A glutamate on a helix of HPr, the phosphocarrier protein from Bacillota, sat at the centre of this site, flanked by aspartates in an acidic stripe. The binder facing it was a nanobody. All structures and binding outcomes here are predictions, with no measured affinities behind them.

Target sequence: MKEVVYMIVNRLGIHARPAAEIAKIASKYDCDVNLLGNNKQANAKSLLMIMALGIKNGQEVTIAVNGPDEDKAIEALDVLISNNFYED

Starting nanobody: QVQLVESGGALVQPGGSLRLSCAASGFTFSIYVMRWYRQAPGKEREWVAAIIPGTGSTTYEDSVKGRFTISRDDARNTVYLQMNSLKPEDTAVYYCAARERLRDIGDKIYYGGMHWGQGTQVTVSS

The two are predicted to dock like this:
Amino acid sequence: MKEVVYMIVNRLGIHARPAAEIAKIASKYDCDVNLLGNNKQANAKSLLMIMALGIKNGQEVTIAVNGPDEDKAIEALDVLISNNFYED
Amino acid sequence: QVQLVESGGALVQPGGSLRLSCAASGFTFSIYVMRWYRQAPGKEREWVAAIIPGTGSTTYEDSVKGRFTISRDDARNTVYLQMNSLKPEDTAVYYCAARERLRDIGDKIYYGGMHWGQGTQVTVSS
Repeated sequence: MKEVVYMIVNRLGIHARPAAEIAKIASKYDCDVNLLGNNKQANAKSLLMIMALGIKNGQEVTIAVNGPDEDKAIEALDVLISNNFYED
Repeated sequence: QVQLVESGGALVQPGGSLRLSCAASGFTFSIYVMRWYRQAPGKEREWVAAIIPGTGSTTYEDSVKGRFTISRDDARNTVYLQMNSLKPEDTAVYYCAARERLRDIGDKIYYGGMHWGQGTQVTVSS
């Protein structure tokens, strides 16, 4: 299992578009992917569960991955998140 | 002093092949994720491929999967991008990048800074 923490700095937080991008990437890999934030946990392969976290600008989110593809998954998510979901 | 120096960019015909190299110095190469990015004229820089240290696992952007192969030689501090079945839309400046990725005892990952090369021009045209 591996974990990484991000500060969310895109203006609208993890709204529908970032949530969809996360779910698309997470679904490509053979591992469990979970987001933790606001004292909640979301299956990162579910757009709706990610949005239910309600993560906003300035909040932290933890990504927890576990499985055979955990290294690939966390790397692919770092590409997305470190580029601020390609948003302002 | 950190340096990433790309080479191998050229003019090639559609369907052709090209191998890019990136020589790294000034940091502990074996613990960095190595990535390739590209920037086409009038477009934003986009991620192409990555190779994770240790396991050597690779990831690819969908449009290059099956055509491009990233590899690394930790003994020579060099990362490569083998590009096959090249298309005009692959025309871009290709950048080597090094992403610091630290692990601690508790399986936590800490991503650090990014180092960039100067880029090498790849042109796919008749």

Residues are numbered sequentially along each chain, not by an antibody scheme. The central glutamate was HPr's E75, and the aspartates were D71 and D78. The nanobody met them with R35, R99 and R101, while its third binding loop, CDR3, also paired backbone to backbone with a target strand at E3. This starting sequence served as the first working design, the best so far, against which each new design was judged.

## Design 1: I52K and R99Y

Together, I52K and R99Y were expected to hurt binding badly. In CDR2, I52 had rested against the target's D71 and E75, while R99 in CDR3 had formed a salt bridge with D78. Tyrosine cannot supply that positive charge, but no reliable pose emerged, and either edit could have been responsible.

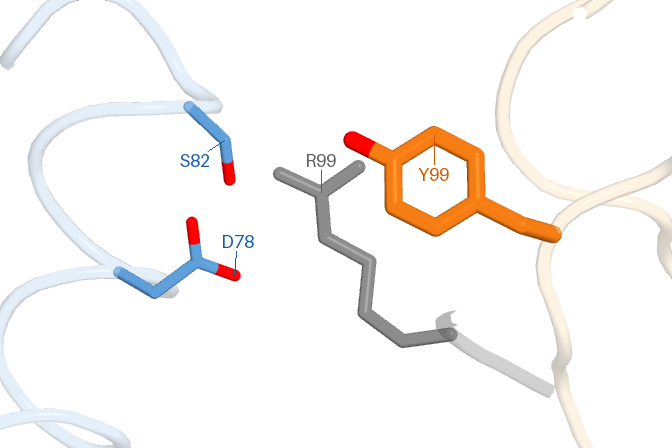
R99Y near target D78 and S82, with the variant laid onto the earlier pose, the old side chain gray, the new one orange and target residues blue. The close-ups each come from a single predicted structure, whose polar contacts are dashed; only those that persist from model to model count as bonds in the text.

## Design 2: K108R

The CDR3 edit K108R was expected to leave binding about the same. Lysine had only grazed the target's E3, whereas arginine lay against it and formed a salt bridge. An added contact need not bring a predicted gain, perhaps because surface charges are already well served by water. The working design stayed unchanged.

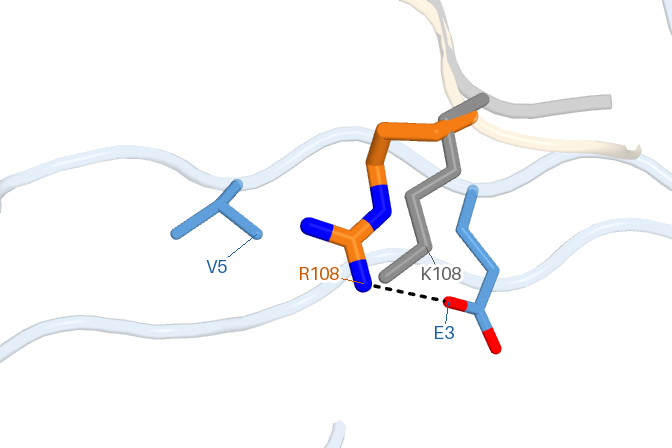
K108R beside target E3 and V5.

## Design 3: R99K and I109L

Pairing R99K with I109L was expected to hurt severely. R99 had bridged to the target's D78, and I109 in CDR3 had nestled against K2 and I74 while its backbone hydrogen-bonded to that of E3. The variant could not be placed with confidence. Both edits preserved chemical class, suggesting that shape mattered at one position or both.

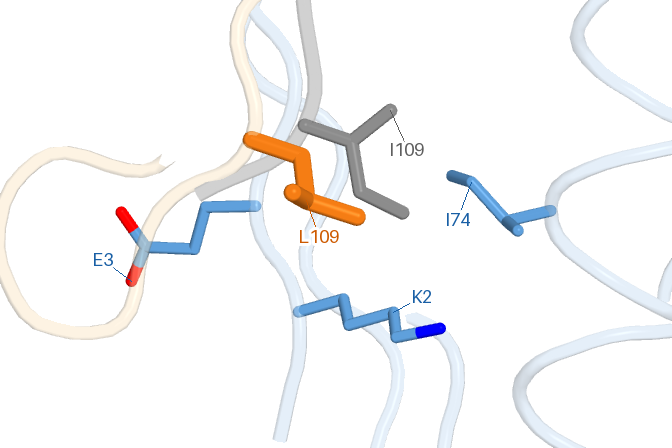
I109L among target K2, E3 and I74.

## Design 4: R103L and K108R

The combination of R103L and K108R was expected to help. In CDR3, R103 had held a positive charge near the target's positive K2. Leucine instead packed against that lysine, whose long hydrocarbon stem suits a nonpolar neighbour, and R108 again touched and bridged to the target's E3. Since K108R alone had made little difference, relief of repulsion at position 103 was the likelier cause.

Elsewhere, the binder's D107 gained contact with K2, although R101 brought its own positive charge near that lysine and S57 eased away from the target's K72. This became the working design, carrying both edits forward.

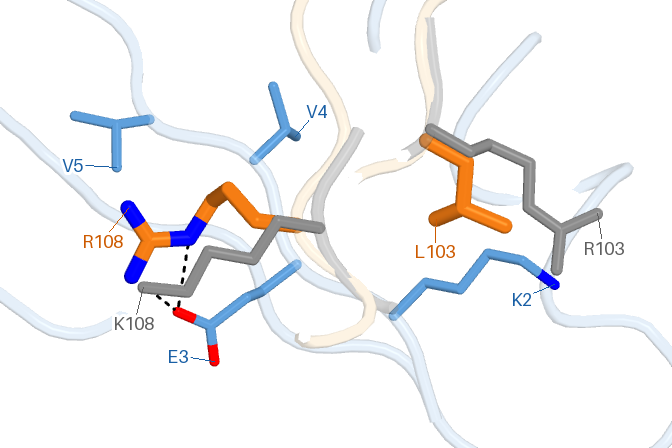
R103L and K108R alongside target K2, E3, V4 and V5.

## Design 5: Y111L

On its own, Y111L was expected to hurt greatly. This CDR3 tyrosine had lain against the target's V4 and D78 and hydrogen-bonded to E75. With leucine, no dependable pose was found. Leucine lacks both the broad ring and the hydroxyl, so hydrophobicity alone was apparently not enough here.

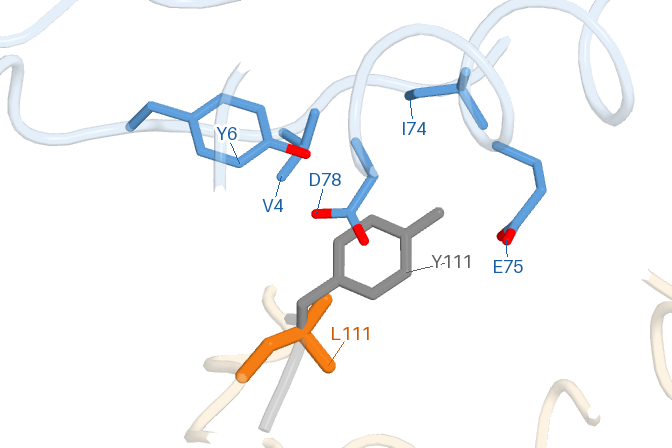
Y111L overlaid on the earlier pose, with target V4, Y6, I74, E75 and D78.

## Design 6: L103S and Y111L

L103S with Y111L was also expected to hurt badly. Serine offered little to replace leucine's packing against the target's K2, and the tyrosine hydroxyl that bonded to E75 was again absent. The new contacts were uncertain. Because Y111L had been so damaging alone, the design said little about serine.

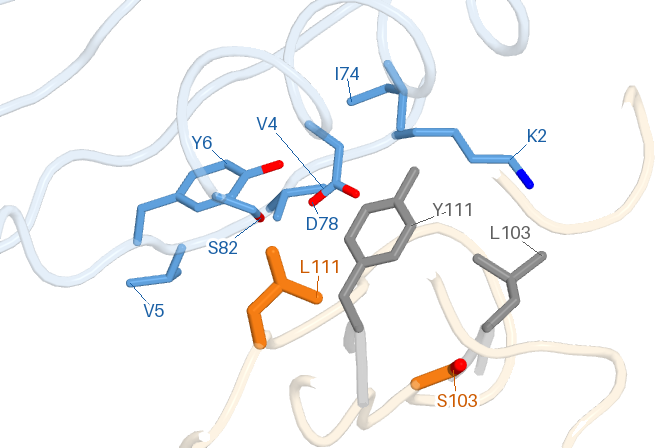
L103S and Y111L with target K2, V4, V5, Y6, I74, D78 and S82.

## Design 7: L103D and Y111R

Introducing L103D and Y111R was expected to hurt substantially. The charges looked complementary: aspartate where leucine had touched the target's K2, and arginine where tyrosine had met V4, E75 and D78. Yet no convincing complex resulted. Charge may have been a poor substitute for a fitted ring, though the edits were not separated.

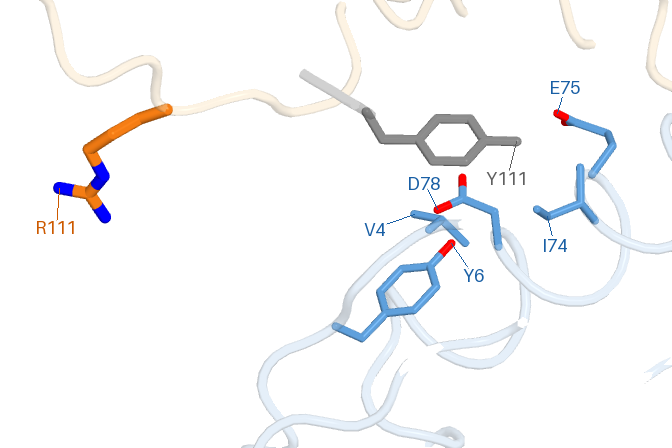
Y111R placed on the earlier pose near target V4, Y6, I74, E75 and D78.

## Design 8: R99S and R108S

The edits R99S and R108S were expected to hurt a great deal. These arginines had formed salt bridges with the target's D78 and E3, respectively, and without them the pose was unresolved. Short, neutral serine probably could not stand in for such pairing, but each edit's share of the loss was unknown.

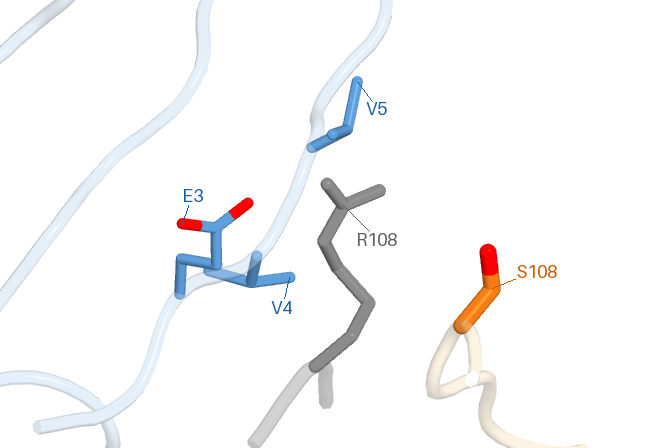
R108S superposed on the earlier pose beside target E3, V4 and V5.

## Design 9: I52E and R99K

Making I52E alongside R99K was expected to hurt sharply. Glutamate replaced an isoleucine that had touched the target's E75, inviting repulsion between acids. Lysine kept a charge suited to the target's D78 but lacked arginine's reach and forked hydrogen-bonding tip. With no trustworthy pose, either explanation remained possible.

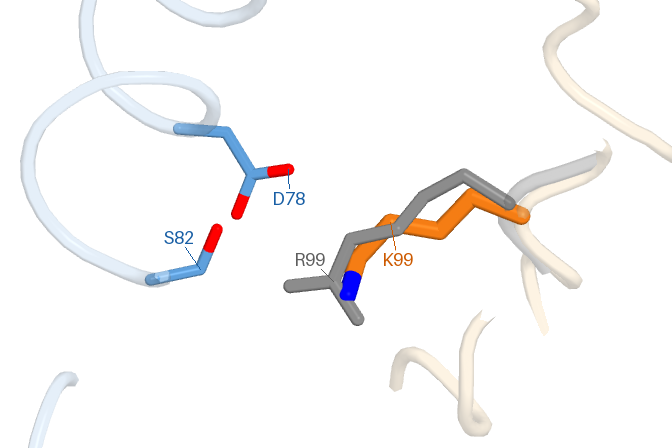
R99K laid onto the earlier pose near target D78 and S82.

## Design 10: I105P

I105P was expected neither to help nor to hurt appreciably. This CDR3 position made no lasting contact with HPr as either isoleucine or proline, and the loop seemed to tolerate proline's restricted backbone there. The edit was not carried forward.

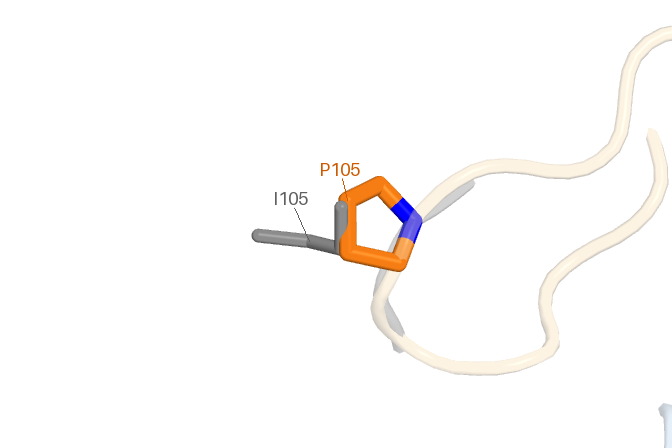
I105P, with no target residue near enough to draw.

## Design 11: I52R and Y111R

Combining I52R with Y111R was expected to hurt heavily. Both original residues had engaged the target's E75, isoleucine through packing and tyrosine through a hydrogen bond. The variant had no well-defined placement. Although neither edit was isolated, the result suggested that this acidic surface needed close fit as well as opposite charge.

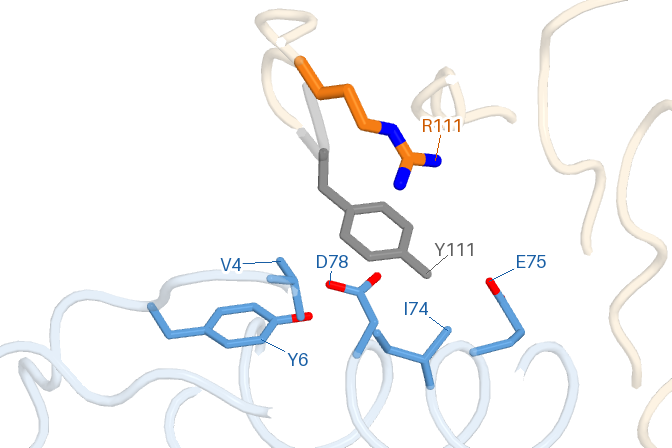
Y111R overlaid on the earlier pose among target V4, Y6, I74, E75 and D78.

## Design 12: T58W and R108E

T58W and R108E, made together, were expected to hurt severely. T58 in CDR2 had only brushed the target's K72, while R108 had paired with E3. Charge reversal could have repelled E3, or tryptophan could have been too bulky. The modelled complex was too uncertain to tell.

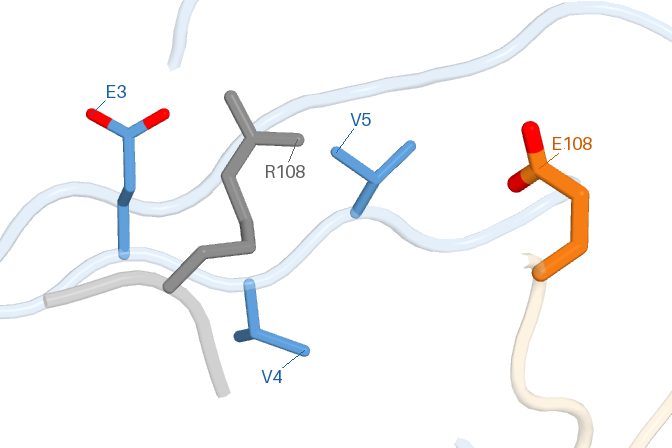
R108E set onto the earlier pose beside target E3, V4 and V5.

## Design 13: G113P

The single edit G113P was expected to help greatly. Neither glycine nor proline at this CDR3 position kept in contact with HPr, so the changes appeared elsewhere. The binder's R99 gained a hydrogen bond to S82, R101 gained a salt bridge to E75, and T58 made a backbone hydrogen bond with K72. Meanwhile, the binder's A50 and D107 lost their packing against E75 and K2, respectively.

Glycine is flexible and proline is constrained, so the edit may have steadied CDR3 in a shape suited to the site. This became the working design, with G113P added to R103L and K108R.

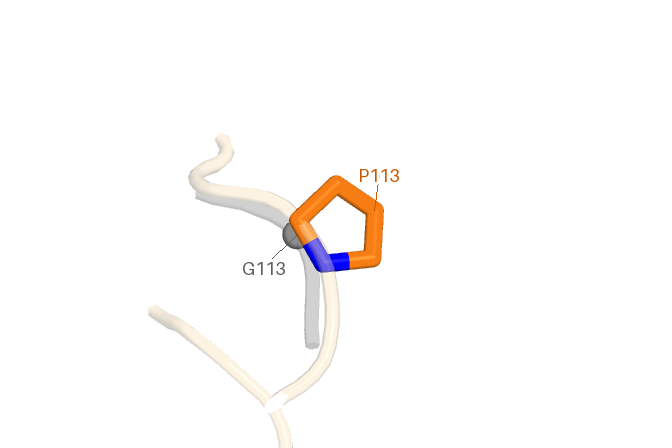
G113P, with no target residue close enough to show.

## Design 14: S57F and R99W

Adding S57F and R99W was expected to hurt badly. S57 in CDR2 had skimmed the target's D71 and K72, whereas R99 had engaged D78 and S82. No credible pose remained. The large rings may have crowded the interface, and tryptophan could not preserve the salt bridge, but the effects could not be separated.

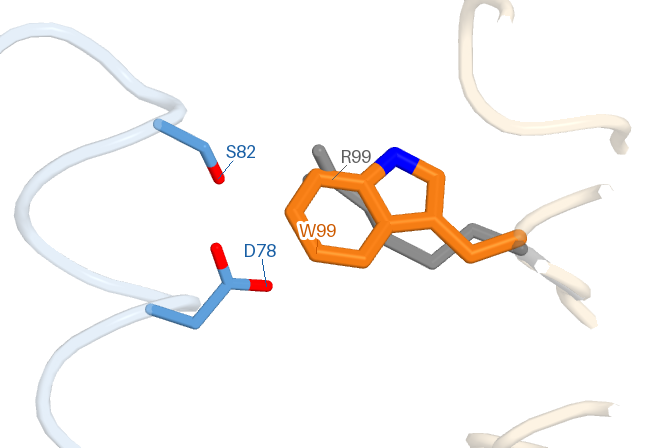
R99W superposed on the earlier pose with target D78 and S82.

## Design 15: R99Q

By itself, R99Q was expected to hurt greatly. Arginine had supplied a salt bridge to the target's D78 and a hydrogen bond to S82, and the glutamine variant could not be positioned reliably. Glutamine can hydrogen-bond but is shorter and neutral. This isolated edit pointed to a need for arginine's charge, geometry or both, consistent with every earlier replacement of R99.

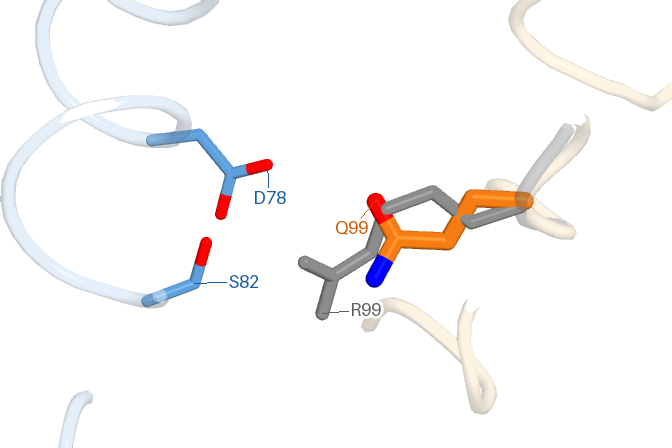
R99Q placed on the earlier pose near target D78 and S82.

## Design 16: R35N

In CDR1, R35N was expected to hurt severely. Arginine had bridged to the target's E75 and D78 while leaning against V79. Asparagine, which left the pose in doubt, had no charge to offer these acids and was probably too short to span them.

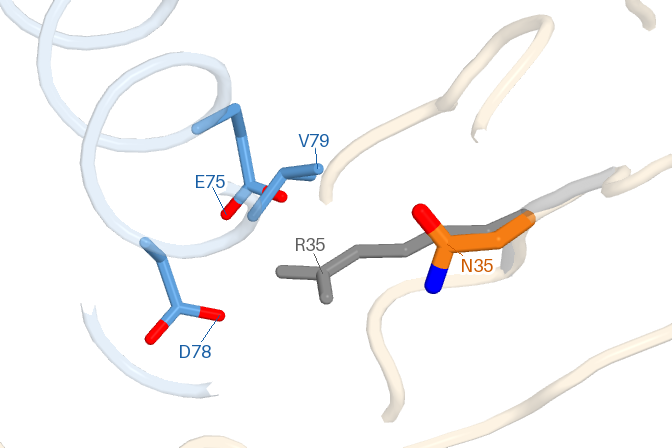
R35N laid onto the earlier pose beside target E75, D78 and V79.

## Design 17: V33T and T58I

The pair V33T and T58I was expected to hurt a great deal. V33 in CDR1 had packed against the target's E75, and T58 had made a backbone hydrogen bond with K72. The pose shifted, and neither replacement held a steady contact. The binder's R99 also lost its bond to S82, and Y111 its packing against I74. Modest side-chain changes apparently disturbed the wider fit, though neither edit could be singled out.

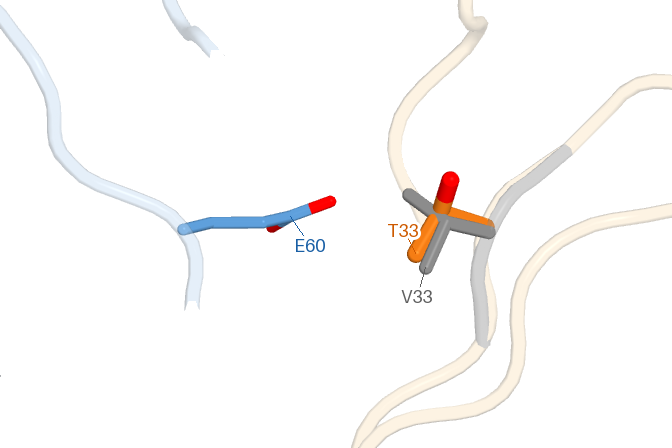
V33T with the old binder laid onto the new pose, showing target E60.

## What the predictions favored

Design 13 was the best overall. Carrying R103L, K108R and G113P, it had a confidently modelled interface and was predicted to bind far better than the starting nanobody.

Final sequence: QVQLVESGGALVQPGGSLRLSCAASGFTFSIYVMRWYRQAPGKEREWVAAIIPGTGSTTYEDSVKGRFTISRDDARNTVYLQMNSLKPEDTAVYYCAARERLLDIGDRIYYGPMHWGQGTQVTVSS

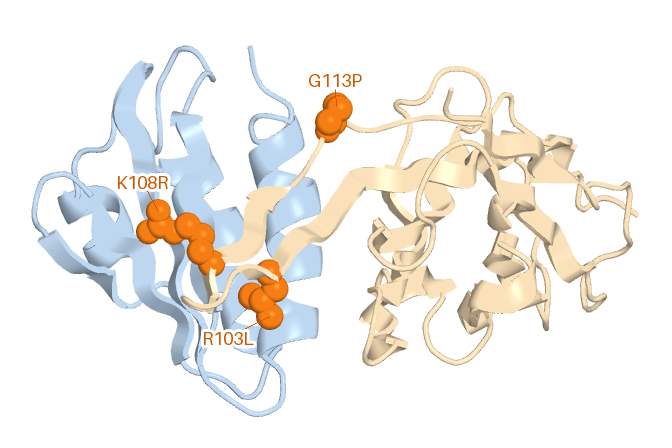
The whole final complex, with HPr pale blue, the nanobody pale orange and the side chains changed by R103L, K108R and G113P as orange spheres.

Against HPr's acidic helix, the predictions favored long, positive side chains: binder R35 for E75 and D78, R99 for D78 and S82, and R101 for D71 and E75. They also favored tyrosine at binder position 111, packing against V4, I74 and D78 and hydrogen-bonding to E75. Single edits supported R35, R99 and Y111 most directly, while R101 was never varied. Nonpolar V33, W47 and I52 supplied surrounding packing, and the binder's D62 paired with the target's K28.

Along the target's strand, the favored arrangement kept the backbones of binder D107 and I109 bonded to E3 and put leucine rather than arginine at position 103, beside K2. Either lysine or arginine served at 108. Proline was preferred to glycine at 113, probably for loop shape.

The clearest changes to avoid were shorter, neutral replacements for R35 or R99 and loss of the Y111 side chain. Paired edits argued more tentatively against charge at binder position 52, bulk at 57 or 58, and an acid at 108. Overall, the predictions favored well-placed arginines surrounded by snug, uncharged packing.